# A minibinder on the helical face of a STAS-like domain

The surface our binder covered was a stretch of helices, where hydrophobic side chains lay among polar and charged ones. It belonged to a STAS-like domain-containing protein from Nitrobacteraceae. The binder, 88 residues long, met it mainly through its third and fourth helices and the loop between them.

The target sequence: MVMEMRERIVVARTSGRADTAEQGSRLYDALCNALARRDVIVELDFQSITTATSSFANLAFVQLLTRWPLAELKHRLRVVNSTRQINEMIKSRLEREGNSGKAVA

The starting binder: DIFKDVKKLVKLIKKARKKSASKKLAKELIKEIEKQQAQGANHPLLKFLKKALKYILAVPGMSSKQLRRALEILVRVYQSTIKEEENN

The predicted pose of the binder on its target:
Amino acid sequence: MVMEMRERIVVARTSGRADTAEQGSRLYDALCNALARRDVIVELDFQSITTATSSFANLAFVQLLTRWPLAELKHRLRVVNSTRQINEMIKSRLEREGNSGKAVA
Amino acid sequence: DIFKDVKKLVKLIKKARKKSASKKLAKELIKEIEKQQAQGANHPLLKFLKKALKYILAVPGMSSKQLRRALEILVRVYQSTIKEEENN
């Protein structure tokens, strides 16, 4: 039997809302702590949150690309109880930055 | 005033692209942020950028190229965030 280590982060409890860079920075800290363990899959629960700003997404998620490649983040982060706006904000910002280095290679 | 502070950080990173400046560059950026904070710069993005730089320095085995790429990502993230907040 394959054991996956799952850690659930309730975004509202960690950040309050998904409106500001400060709230994003608080989520970033939690994500760094969880992702530092190689075998952890993080379930990000956006219950009670319907929108995320670009400042929040930049600080919470795009900064992770300094330490973890995009393919790894796609595997290890699972967003649940979100909205289409939240999903698209996170995905578009991660992919925009995660793909920016490919133009040279 | 935050744009002025970030511009100096961008110049430091551009200078490092022409040199093999790895962890020393990240430490210089942290020192520059601390200097600006001592001179009264208190925008919360400076605090967050300093914390992000410390996380990068803690990563074991990061090559000079990986570190430079990480610093370029940080610059783009913070420049984008500043612009988006200033435009609201």

Nothing here was made or measured at the bench; every structure and every binding outcome was computed. Each mutant was built on the best design so far, which I will call the current lead, and compared with it. The changes were always in the binder.

## The Asp29 patch and helix 4

We began with Leu74Lys against the current lead, the starting design, and the predicted advantage went to the lead. Leucine in helix 4 had packed against the target's Gln63 and Thr66. Lysine kept the Thr66 contact and hydrogen-bonded to target Tyr28 and Gln63, but the binder's Tyr55 lost its hold on target Tyr28 and Asp29. A charge in this packed spot may have cost more than its bonds repaid.

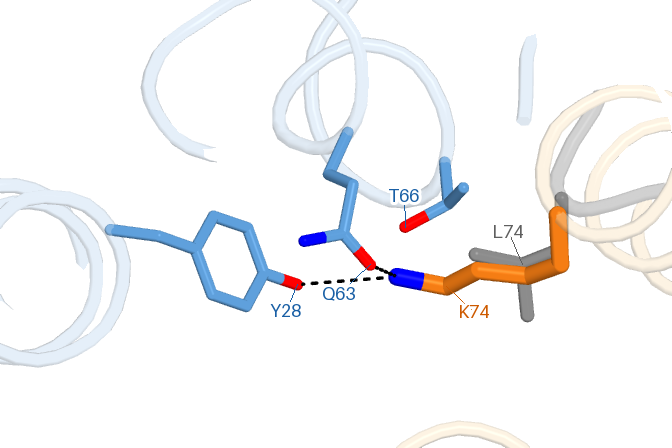
Leu74Lys beside target Tyr28, Gln63 and Thr66, with the old side chain gray, the new one orange and target residues blue. Each close-up shows one of several predicted models, with close polar atoms joined by dashes; a bond that most other predictions lack is treated as absent in the text.

The Tyr55Lys mutant was predicted to engage the target more strongly than the current lead did. Tyrosine in helix 3 had rested on target Tyr28 and Cys32 and hydrogen-bonded to Asp29. Lysine gave up Cys32, still lay against Tyr28 and formed a salt bridge with Asp29. That charge pairing plausibly supplied the gain, and this mutant became the lead.

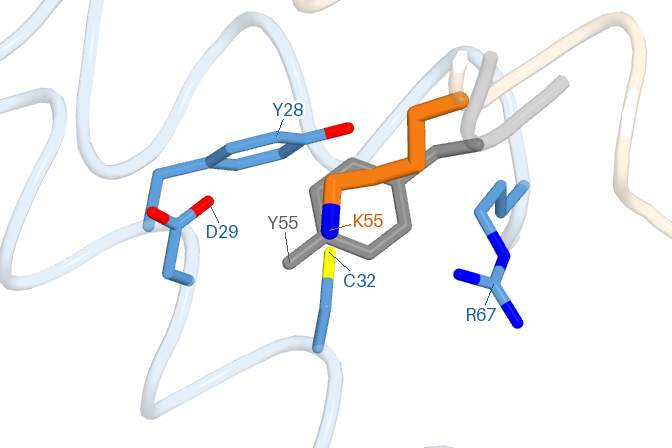
Tyr55Lys with target Tyr28, Asp29, Cys32 and Arg67.

Introduced into the current lead, Glu84Ile produced no net change in predicted binding. Near the end of helix 4, glutamate had hydrogen-bonded to target Ser54 and Asn58 and paired with Arg93 and Arg96. Isoleucine merely leaned on Ser54. Perhaps those polar bonds were worth little more than the water they displaced. We kept the glutamate.

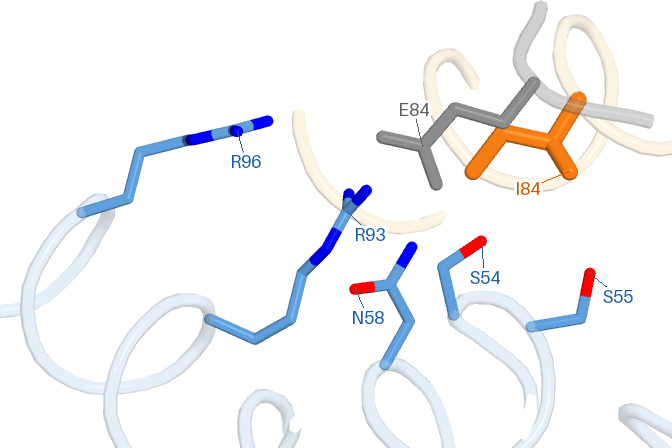
Glu84Ile with target Ser54, Ser55, Asn58, Arg93 and Arg96.

Carrying Lys51Ala, the binder was expected to bind about as well as the current lead, which stayed. Alanine lost this helix 3 position's salt bridge to target Asp29 and made no lasting contact. The binder's Lys55 also paired with Asp29, which may have made the bridge dispensable.

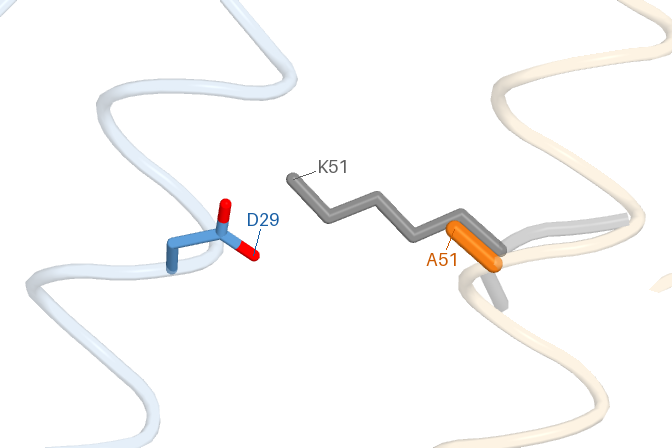
Lys51Ala with target Asp29.

With Lys51Arg, Lys55Tyr and Ser80Glu set against the current lead, the prediction favored the lead. Arginine preserved the bridge to target Asp29, and Glu80 in helix 4 gained one to target Arg96, which serine had only brushed. The restored tyrosine, however, left target Tyr28 and Asp29 for Arg67. That shift may have mattered, though the changes were not separated.

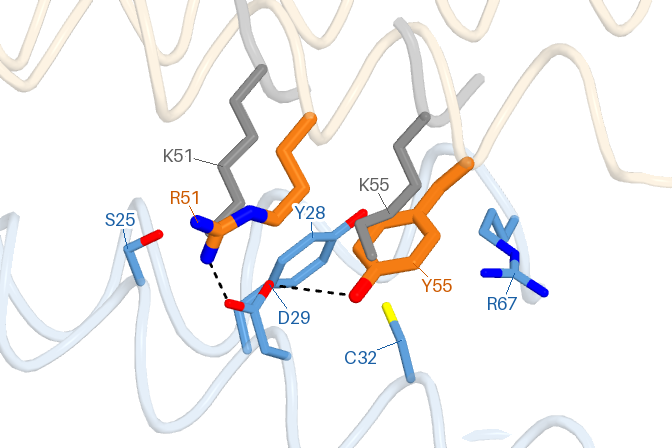
Lys55Tyr and Lys51Arg with target Ser25, Tyr28, Asp29, Cys32 and Arg67.

The mutant with Lys19Arg, Lys55Tyr and Met62Arg bound less strongly in the model than the current lead did. Position 19, in helix 1, had no steady target contact either way. Tyrosine packed against target Tyr28, Cys32 and Arg67 without bonding to Asp29, while Arg62 in the loop reached the backbone of target Thr66. Either of these latter changes could have been responsible.

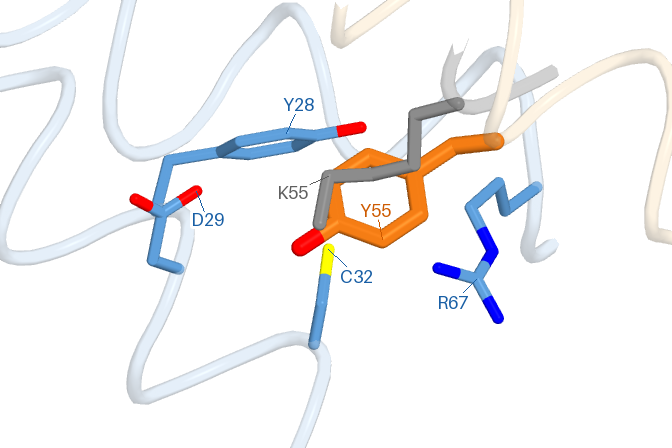
Lys55Tyr with target Tyr28, Asp29, Cys32 and Arg67.

## The faces of helices 3 and 4

Together, Lys55Trp, Ile73His and Leu74Tyr produced a large loss in predicted binding relative to the current lead. Tryptophan abandoned target Tyr28 and Asp29 for Arg67. In helix 4, histidine lost isoleucine's contact with target Glu97 and bonded to the backbone of Val62, while tyrosine added a hydrogen bond to target Thr66. The rings may have fitted poorly where aliphatic chains had sat, but the salt bridge had gone too.

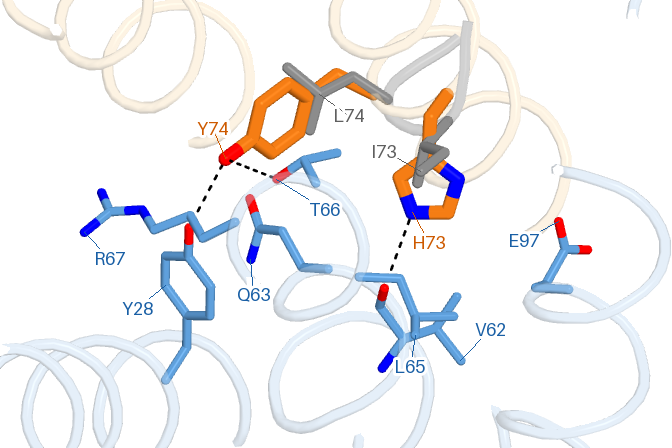
Ile73His and Leu74Tyr with target Tyr28, Val62, Gln63, Leu65, Thr66, Arg67 and Glu97.

With Phe48Tyr, the binder was predicted to be no different in strength from the current lead. The helix 3 ring still packed against target Glu22 and Ser25, but slipped off Ala21. The added hydroxyl found no partner on the target, and phenylalanine stayed.

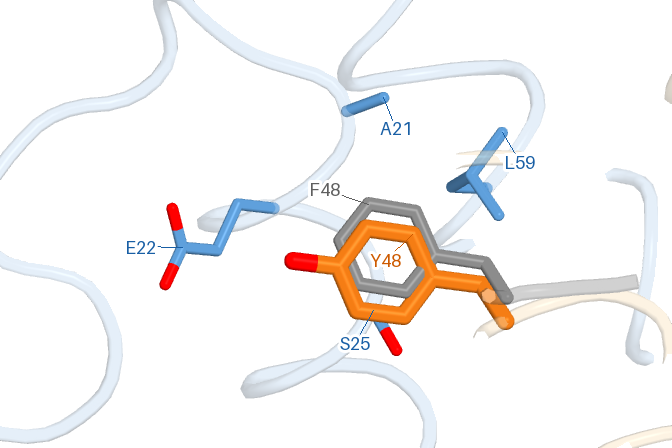
Phe48Tyr with target Ala21, Glu22, Ser25 and Leu59.

Next came Ile56Leu, Thr81Ser and Glu84Lys versus the current lead, and the computed advantage lay heavily with the lead. Position 56 in helix 3 moved from target Arg67 to Thr66. In helix 4, serine lost threonine's packing on target Ser55 and Leu59 and its hydrogen bond to Asn58. Lysine put a positive charge beside target Arg93. Since isoleucine had been tolerated at 84, repulsion or the loss of Thr81 seemed likelier causes than the missing glutamate.

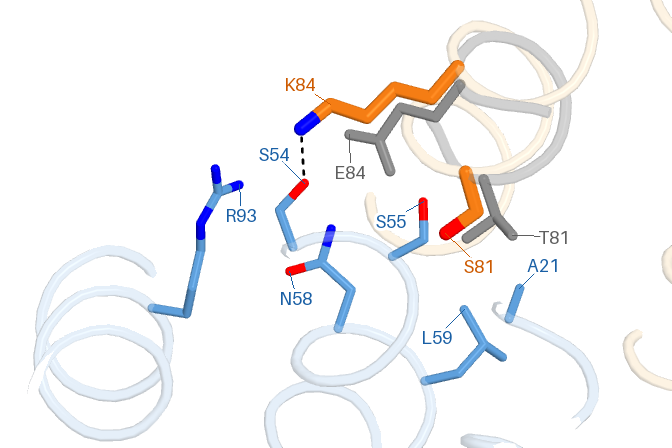
Glu84Lys and Thr81Ser with target Ala21, Ser54, Ser55, Asn58, Leu59 and Arg93, the old binder laid onto the new pose.

The Arg69Gln, Ala70Glu and Glu84Ile mutant was predicted to hold the target far less strongly than the current lead did. Glutamine lost arginine's hydrogen bond to the backbone of target Leu65, and glutamate placed a charge where a small alanine had packed against target Thr66. Isoleucine again touched only target Ser54. It had been neutral alone, so suspicion fell on the other two helix 4 changes.

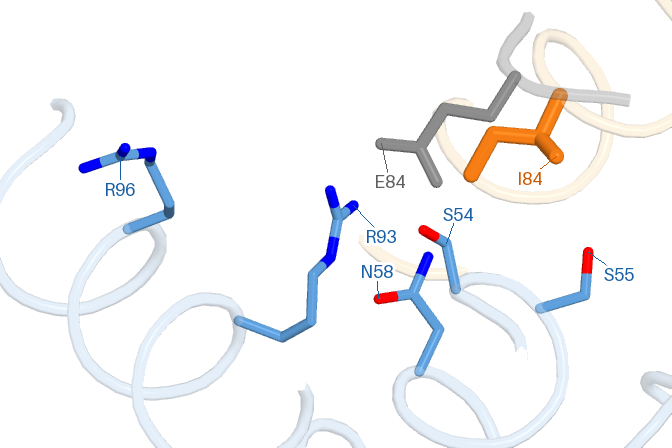
Glu84Ile with target Ser54, Ser55, Asn58, Arg93 and Arg96.

Placed in the current lead, Leu45Phe left modelled binding about where it was. Leucine in helix 3 had grazed target Ala21 and Leu59, and the larger ring settled against Ala21. That extra packing apparently added little, and we did not keep it.

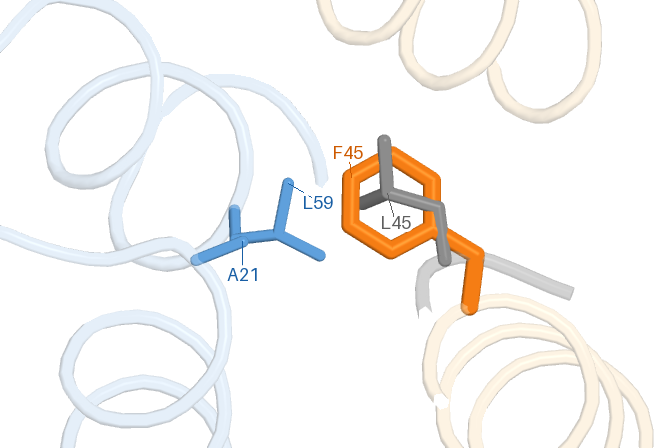
Leu45Phe with target Ala21 and Leu59.

Carrying Phe48Met, Lys51Arg and Lys55Tyr, the binder was probably stronger than the current lead, by prediction. Flexible methionine retained target Ala21, Glu22 and Ser25 and reached Leu59 as well. Arginine bridged to target Asp29, and this time tyrosine hydrogen-bonded to Asp29 while packing on Tyr28 and Cys32. The same arginine and tyrosine had lost alongside Ser80Glu, so their value seemed to depend on their company. Methionine may have helped seat the helix, but was never tried alone. All three changes went forward.

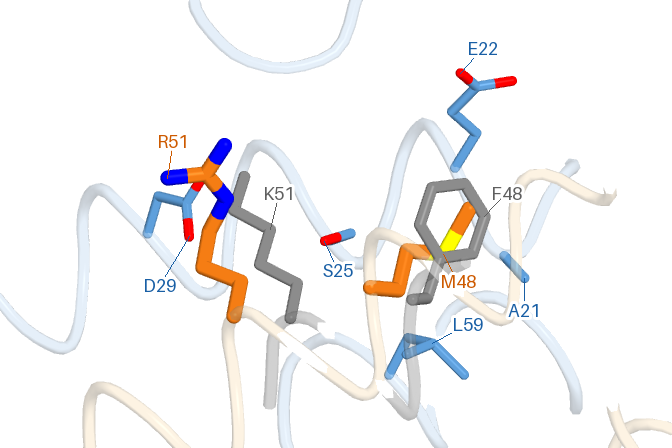
Phe48Met and Lys51Arg with target Ala21, Glu22, Ser25, Asp29 and Leu59.

## The connecting loop and the polar end of helix 4

For Met62Arg against the current lead, the prediction favored the lead by a wide margin. Methionine had scarcely touched target Thr66, and arginine gained a hydrogen bond to its backbone, so the contacts did not explain the loss. Methionine may have supported the binder's own loop, or the new charge may have been unwelcome near target Arg67.

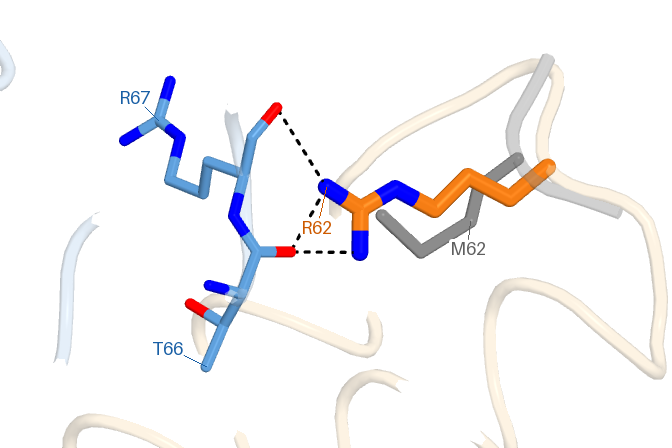
Met62Arg with target Thr66 and Arg67.

The Val59Glu, Tyr78Phe and Glu85Leu mutant engaged the target, in the model, about as strongly as the current lead did. In the loop, glutamate replaced valine's packing on target Arg67 with a salt bridge. In helix 4, phenylalanine kept target Leu59 but lost the contact with Gln63, and leucine gave up a hydrogen bond to target Ser55. These effects may have cancelled, or each been small. The lead stayed.

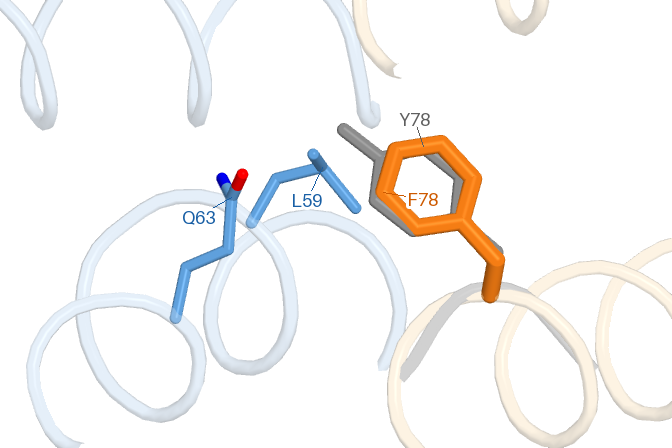
Tyr78Phe with target Leu59 and Gln63.

Introducing Lys31Glu, Ser80Glu and Glu84Asp into the current lead brought no net change in computed binding. Position 31, in helix 2, stayed clear of the target. Glu80 traded serine's hydrogen bond to target Arg93 for a bridge to Arg96, and the shorter Asp84 still reached target Ser54, Asn58 and Arg93. This corner seemed to accept either acid, and again the lead stayed.

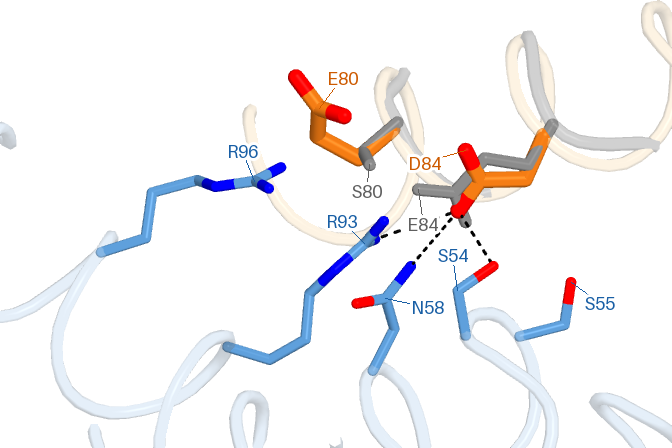
Glu84Asp and Ser80Glu with target Ser54, Ser55, Asn58, Arg93 and Arg96.

With Ala52Gly, Ser80Glu and Glu85Leu, the binder was expected to be stronger than the current lead. The contacts offered little explanation. Glycine in helix 3 only skimmed target Gln63, as alanine had, while positions 80 and 85 lost their hydrogen bonds to target Arg93 and Ser55. Elsewhere, the binder's Tyr55 gained a hydrogen bond involving backbone with target Arg67, though some other contacts lapsed. The helices may have settled differently, but no single change could take credit. This became the lead.

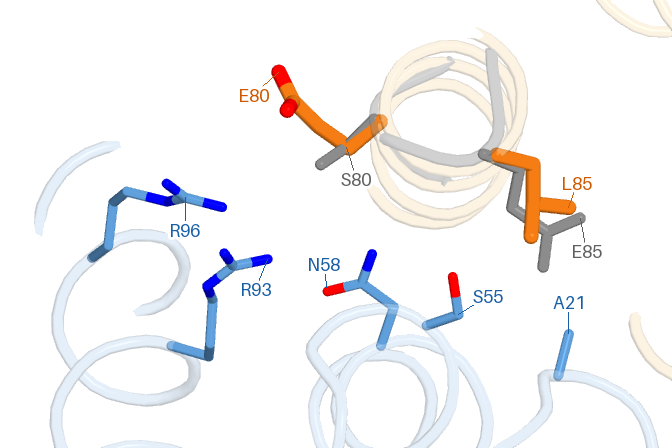
Ser80Glu and Glu85Leu with target Ala21, Ser55, Asn58, Arg93 and Arg96.

## The rim around Thr66 and the Asp29 patch

When Met62Ile, Arg69Ala and Thr81Ser faced the current lead, the predicted advantage went overwhelmingly to the lead. Isoleucine made no steady target contact, alanine lost arginine's packing and backbone bond at target Gly101, and serine again lost threonine's grip on target Ser55, Asn58 and Leu59. The binder's Tyr55 also let go of target Asp29. Each altered position had featured in an earlier large loss, so the blame could not be assigned.

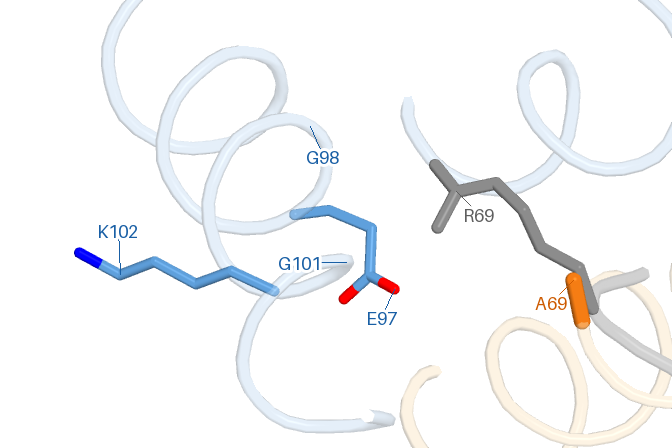
Arg69Ala with target Glu97, Gly98, Gly101 and Lys102.

The Arg51Glu, Tyr55Lys and Ile73Gln mutant was modelled as binding less strongly than the current lead did. Glutamate lost the bridge to target Asp29, whose charge it shared. Lysine supplied a bridge but surrendered target Cys32 and Arg67. Glutamine exchanged isoleucine's packing on target Leu65, Thr66 and Glu97 for a hydrogen bond to Glu97. Whatever lysine offered here, it evidently did not carry the combination.

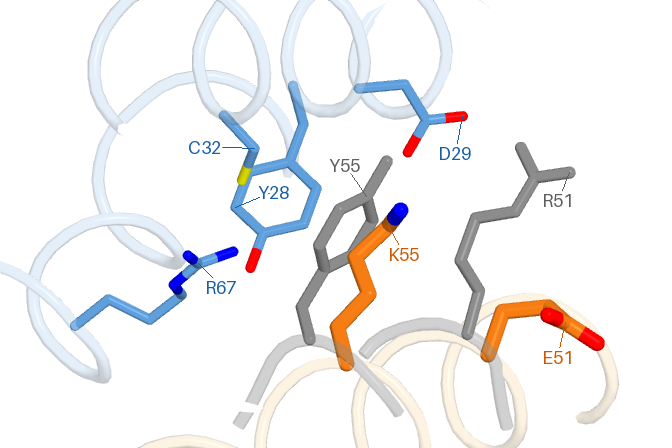
Tyr55Lys and Arg51Glu with target Tyr28, Asp29, Cys32 and Arg67.

Added to the current lead, Val59Arg, Ala70Leu and Tyr78Phe produced a steep drop in predicted binding. Arginine stopped packing on target Arg67 and bonded to the backbone of Thr66. Leucine kept target Thr66 and reached Val104, while phenylalanine stayed on target Leu59. Helix 3 lost contacts with target Ala21 and Tyr28. Phenylalanine had appeared in a tie before, so positive charge at 59 or bulk at 70 seemed the likelier cause.

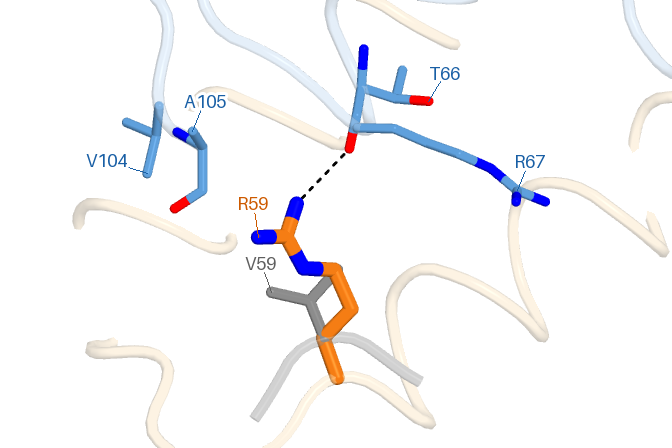
Val59Arg with target Thr66, Arg67, Val104 and Ala105, the old binder laid onto the new pose.

## What this surface wants from a binder

The best design overall carried Phe48Met, Lys51Arg, Ala52Gly, Ser80Glu and Glu85Leu, with position 55 back at tyrosine. It was predicted to bind far better than the start, and its interface was modelled with confidence.

Its sequence: DIFKDVKKLVKLIKKARKKSASKKLAKELIKEIEKQQAQGANHPLLKMLKRGLKYILAVPGMSSKQLRRALEILVRVYQETIKELENN

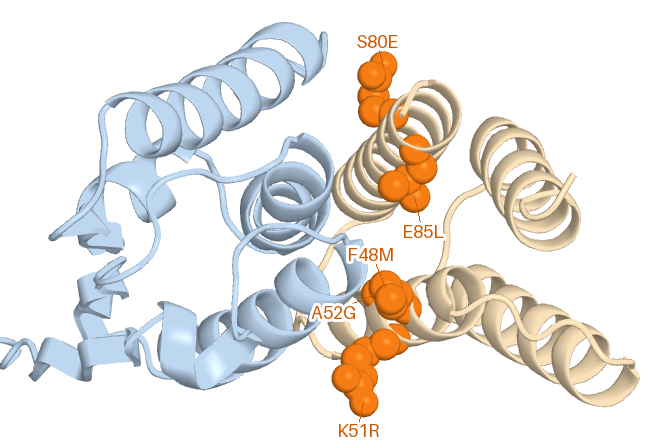
The final complex, with the target pale blue, the binder pale orange and side chains that differ from the start as orange spheres.

On helix 3, the predictions favor a hydrophobic side chain at 48, methionine in the best design, lying over target Ala21, Glu22 and Ser25. They also favor a partner for target Asp29. Arg51 and Tyr55 served together, although lysine at 55 was better in the starting context.

On helix 4, they favor aliphatic Ile73 and Leu74 against the target's surface from Gln63 to Thr66, a small Ala70, an aromatic ring at 78 on target Leu59, and Thr81 beside target Asn58. Arg69 reached the target's backbone, and the loop's Met62 seemed worth keeping despite its faint contact. The evidence for most of these came from combined changes. The binder's Val77 and Arg76, the latter paired with target Glu97, also carried contacts but were never varied. Position 84 accepted an acid or isoleucine.

The predictions argue against lysine at 74 and arginine at 62, and more tentatively against positive charge near target Arg67 or Arg93 and an acid facing target Asp29. Above all, they favor keeping the snug packing around target Thr66 and Leu59 over trading it for an extra hydrogen bond.